Shaping a nanobody against a Pseudomonas syringae phosphohexomutase domain

The target was an alpha-D-phosphohexomutase C-terminal domain-containing protein from Pseudomonas syringae, possibly just one domain of it: MTDVTKFSIIEALEKDAQWGDAKLTTIDGVRVDYPKGWGLVRASNTTPVLVLRFEAETQAELERIQGVFHAELKKVAPDLDLPF

The starting binder was a nanobody of 125 residues: DVQLVESGGGLVQPGGSLRLSCAASGRTSSIAVMGWFRQAPGKEREFVVAISSNVAIEDAVSLEGRFTISRDNAKNTVYLQINSLRPEDTAVYYCASAVRRSWGEYYSPKFWNYWGQGTLVTVSS

Let's begin with the site, numbering each chain sequentially rather than by an antibody scheme. The binder's CDR2 lay along a target strand, pairing backbone to backbone with L50 and L52. Beside that strand ran the target's tail, with acidic D81 and nonpolar L82, P83 and F84. CDR3 reached across this tail to a target helix bearing Q66 and H70.

Every structure and binding outcome here was computed, not measured. Each variant was built on the best design so far, which I'll call the reference, and compared with it.

With N54M, predicted binding stayed about where it was. The binder's asparagine had touched target M1 and made a backbone hydrogen bond with target L50. Methionine did the same and also reached target P48. The backbone probably mattered more here than the side chain, and the starting design remained the reference.

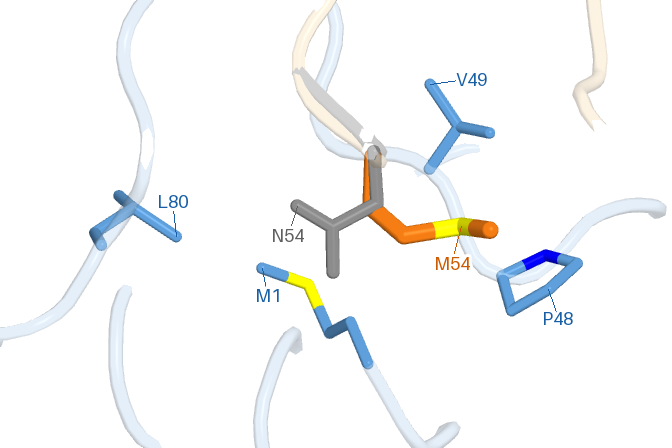
N54M beside target M1, P48, V49 and L80, with the old side chain gray, the new one orange and target residues blue. In every panel, a dashed line is a polar contact in that particular model; the text counts only contacts that most of the models share.

With R101Y in place, the target was engaged far worse in the prediction. This CDR3 arginine had formed a salt bridge with target D81, hydrogen-bonded to the L82 backbone and rested against P83 and F84. Tyrosine merely leaned on D81, and nearby CDR2 contacts shifted. A neutral ring apparently could not replace a flexible, positive side chain beside that acid.

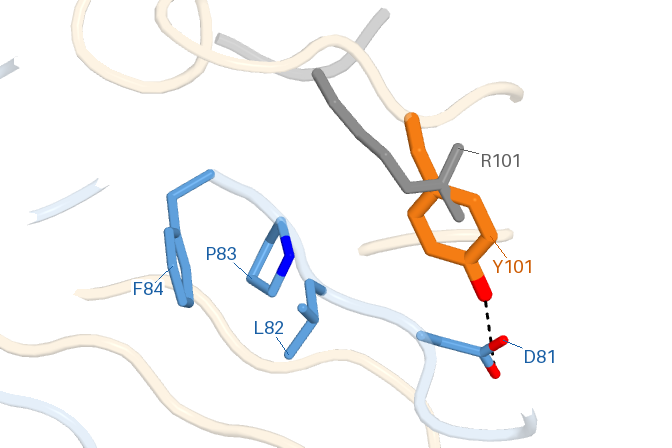
R101Y with target D81, L82, P83 and F84.

The modelled interaction between the target and the G104I variant suffered. Glycine in CDR3 had only grazed target Q59 and Q66, whereas isoleucine settled against Q59 and L62. However, binder I57 and R101 lost target F84, and binder W103 lost target H70. The added bulk may have displaced its neighbours.

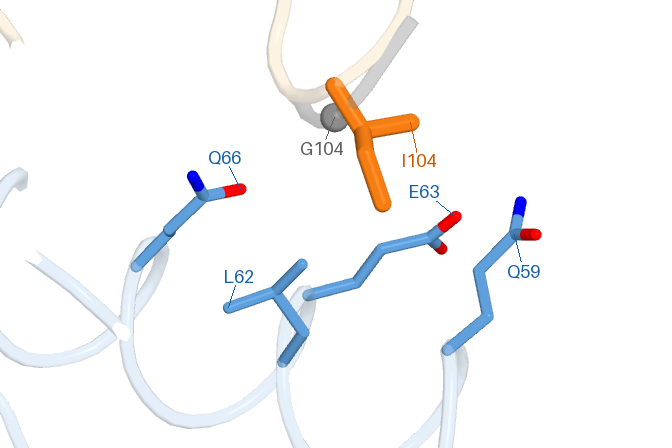
G104I with target Q59, L62, E63 and Q66.

The binder was next altered by S52L+E58L, and its predicted grip loosened. In CDR2, serine's hydrogen bond to the target D81 backbone gave way to nonpolar contact with P83 and F84. Leucine at binder position 58 touched target L52 and F54, but lacked glutamate's salt bridge to R53 and backbone bond to L52. Losing polar links plausibly hurt, though neither mutation can be blamed alone.

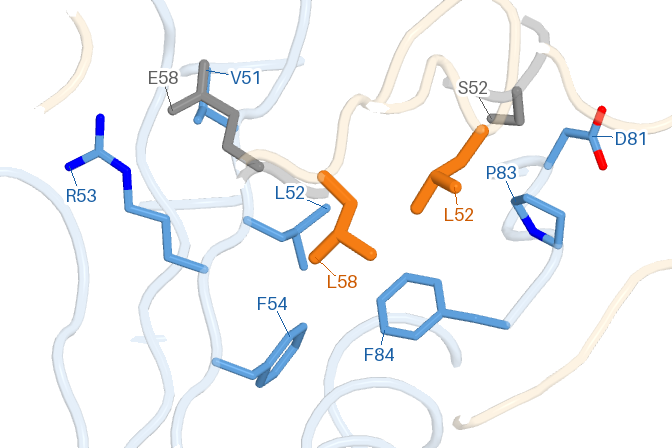
S52L+E58L with target V51, L52, R53, F54, D81, P83 and F84.

W112Y+N113D was predicted to make the nanobody bind far worse. Neither CDR3 position held a lasting contact with the target, before or after, and binder Y107 actually gained a hydrogen bond to target Q59. The contacts don't explain this result.

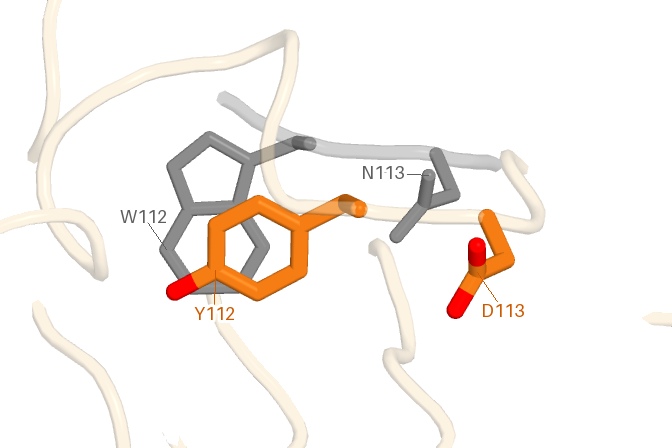
W112Y+N113D, with no target residue near enough to draw.

Under W103R, computed binding was better. The CDR3 tryptophan had lain against target Q66, G67, H70 and F84. Arginine kept those partners and added E63. Elsewhere, binder A60 met target E55, while binder R101 let go of target F84. A long, positive side chain may suit a helix carrying acidic E63, although no salt bridge appeared. This variant became the reference.

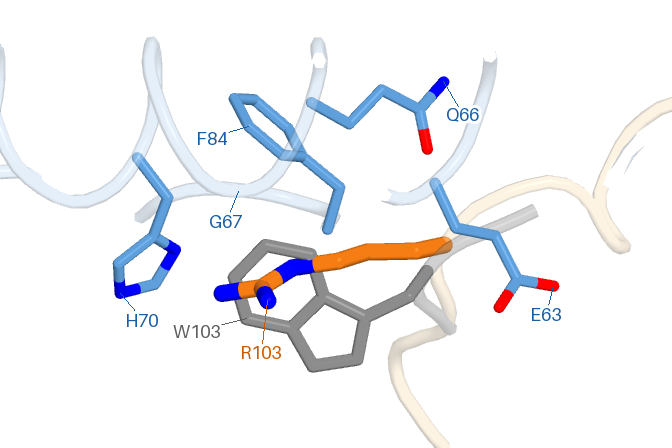
W103R with target E63, Q66, G67, H70 and F84.

What happened with D59Y was that predicted binding went down. The CDR2 aspartate had brushed target R53, and tyrosine found no steady partner. Binder T68 gained target T47, but binder V33 lost target P83 and binder R103 lost target G67. Perhaps a negative charge near R53 had helped even without close contact.

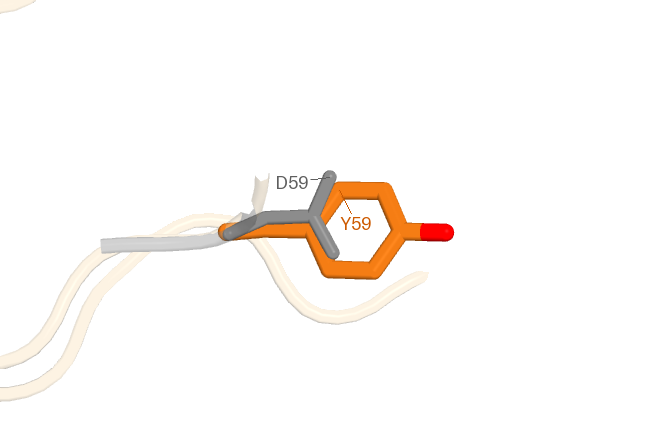
D59Y, with no target residue within drawing range.

With R103W+Y107D in place, the modelled binder engaged the target far worse than the reference did. The restored tryptophan gave up target E63, though its backbone bonded to Q66. Aspartate at binder position 107 lost tyrosine's contact with target L62, and binder G104 lost its bond to target Q66. Undoing the earlier gain probably explained part of the drop, and replacing a ring with a charge beside a leucine may have deepened it.

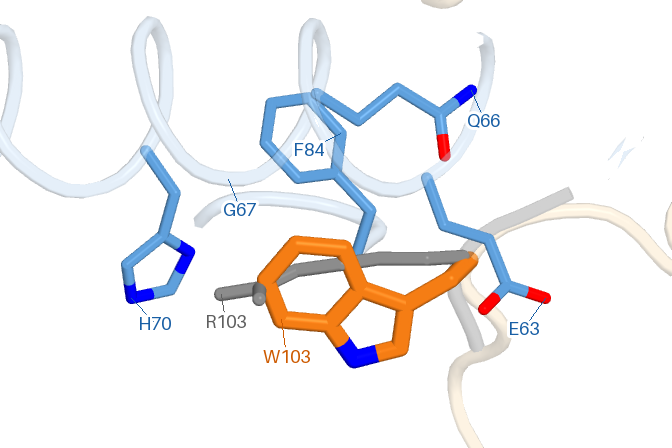
R103W with target E63, Q66, G67, H70 and F84.

The predicted interaction suffered badly in the A56H variant. This alanine sat in the paired stretch of CDR2, its backbone bonded to target L50 and L52. Histidine kept only the link to L50, and contacts from binder N54 to target M1 and binder S70 to target T47 disappeared. There was probably too little room for a ring.

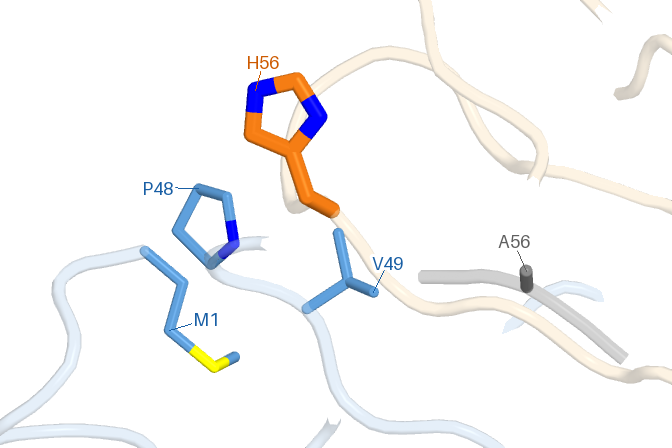
A56H with target M1, P48 and V49, the old binder overlaid on the new pose.

The binder was then changed by N54S+I57V, which tightened its computed grip. Serine preserved the contact with target M1 and the backbone bond to L50. Valine stayed against target F54 and F84 but no longer reached P83, and binder A60 lost target E55. Smaller side chains may have let CDR2 sit more comfortably, but the contacts don't explain the gain, and neither mutation was tested alone. Both joined W103R in the reference.

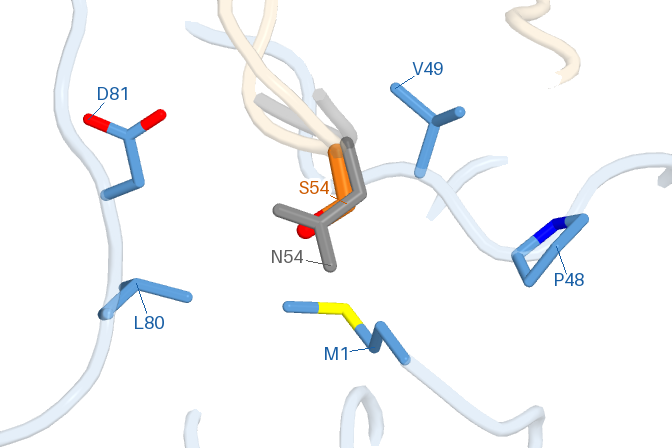
N54S with target M1, P48, V49, L80 and D81.

S102N made the nanobody a weaker binder in the prediction. The CDR3 serine had shared a backbone hydrogen bond with target P83, while asparagine only skimmed P83 and F84. A side chain can influence a bond it takes no part in, here possibly by changing the loop's shape.

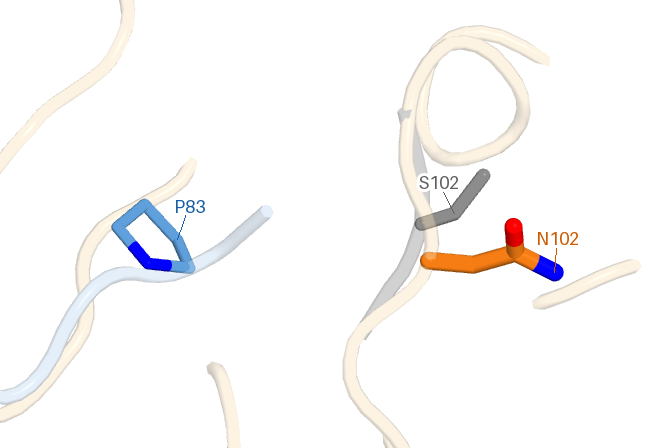
S102N with target P83.

Under P109A, predicted binding was essentially unaffected. Neither proline nor alanine at this CDR3 position made steady contact with the target, and the loop seemed not to need proline's rigidity. The reference kept its proline.

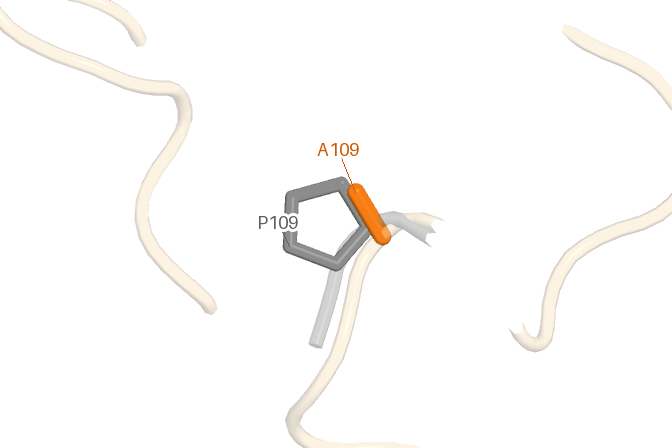
P109A, with no target residue close enough to show.

With A56G, expected binding fell steeply. Like histidine, glycine kept the backbone bond to target L50 and lost the one to L52. Binder V57 picked up target P83, while binder R103 lost target E63. So a larger and a smaller residue broke the same link. Alanine may be small enough to fit while holding the backbone steadier than glycine can.

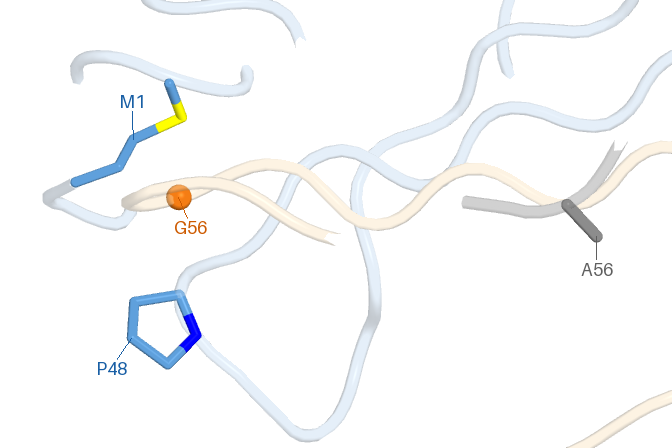
A56G with target M1 and P48, the old binder overlaid on the new pose.

With S52L+V57W in place, the target was predicted to be engaged far worse. Binder S52 had bonded to the target D81 backbone, and binder V57 had nestled against target F54 and F84. The variant could not be placed reliably on the target, so its contacts are unknown. Crowding from the larger side chains is a reasonable guess.

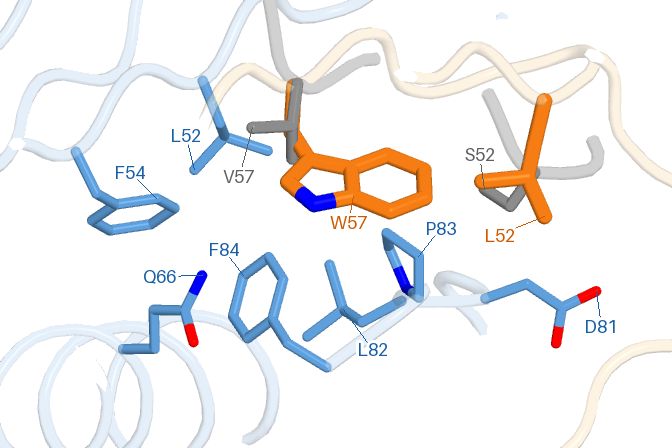
S52L+V57W with target L52, F54, Q66 and D81 through F84.

The modelled interaction with the V33M variant was about unchanged. In CDR1, methionine rested on target P83 just as valine had, although binder R103 slipped away from target H70 and F84. Either nonpolar side chain seemed adequate, and the reference kept valine.

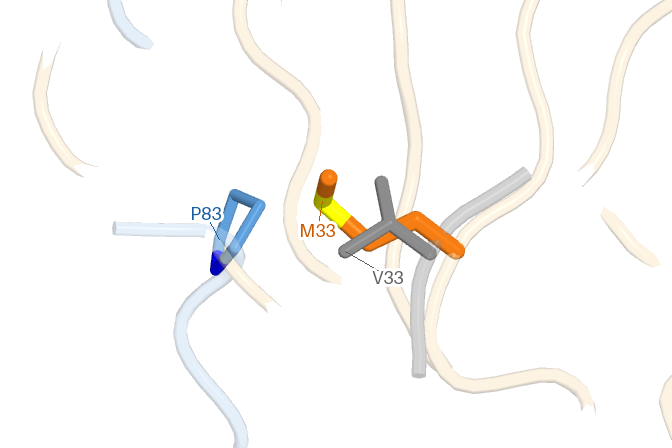
V33M with target P83.

The binder was altered by Y106L, and its predicted hold tightened. The CDR3 tyrosine had hydrogen-bonded to target Q66. Leucine instead lay against target P83, and binder R103 gained a hydrogen bond to target H70. Nonpolar cover for the proline, together with that new bond, plausibly outweighed what was lost. This variant became the reference.

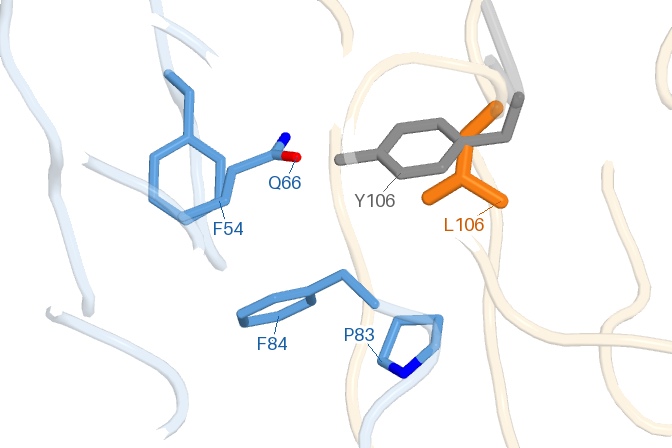
Y106L with target F54, Q66, P83 and F84.

S52G was predicted to make the nanobody bind much as before. Serine had touched target D81 and P83 and bonded to the D81 backbone. Glycine scarcely reached P83, while binder S54 picked up target M1. The serine's bond therefore looked dispensable, suggesting that the earlier S52L variants suffered from bulk or from their accompanying mutations. The reference kept serine.

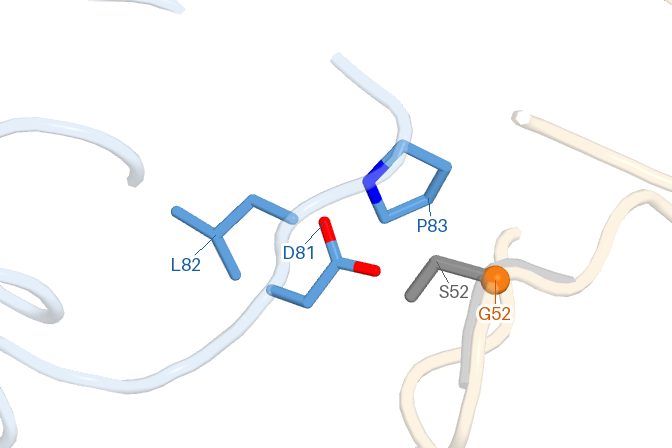
S52G with target D81, L82 and P83.

The best design overall carried N54S+I57V+W103R+Y106L. It was predicted to bind far better than the start, with a confidently modelled interface.

Here is its sequence: DVQLVESGGGLVQPGGSLRLSCAASGRTSSIAVMGWFRQAPGKEREFVVAISSSVAVEDAVSLEGRFTISRDNAKNTVYLQINSLRPEDTAVYYCASAVRRSRGELYSPKFWNYWGQGTLVTVSS

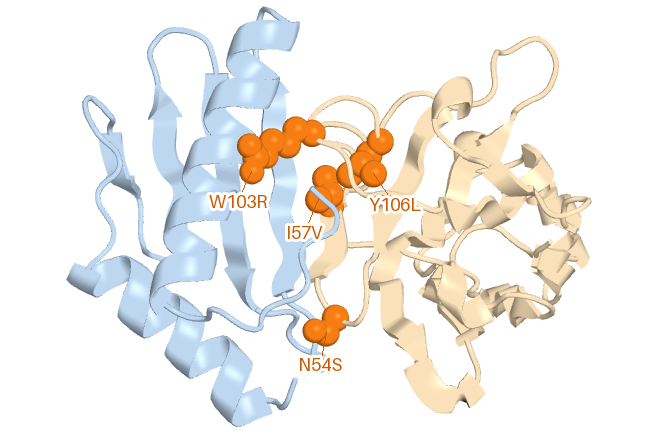
The whole final complex, with the target pale blue, the binder pale orange and side chains that differ from the start as orange spheres.

So what did this target want? The predictions favored a CDR2 whose backbone at positions 54, 56 and 58 paired with target L50 and L52, with alanine at 56 rather than glycine or histidine. Binder position 54 was more tolerant, and serine there did well together with valine at 57. In the best design, binder V55 and V57 met nonpolar target residues, S53 bonded to target D81, and acidic E58 faced target R53.

In CDR3, the predictions favored arginine at 101 for target D81, serine at 102, arginine at 103 along the target helix and glycine at 104. They also favored leucine at 106 against target P83, and probably tyrosine at 107 against target L62. They argued against tyrosine at binder positions 59 or 101, added bulk at 56 or 104, and enlarging 52 and 57 together. They also disfavored W112Y+N113D, a reminder that residues with no steady target contact are not necessarily free to change.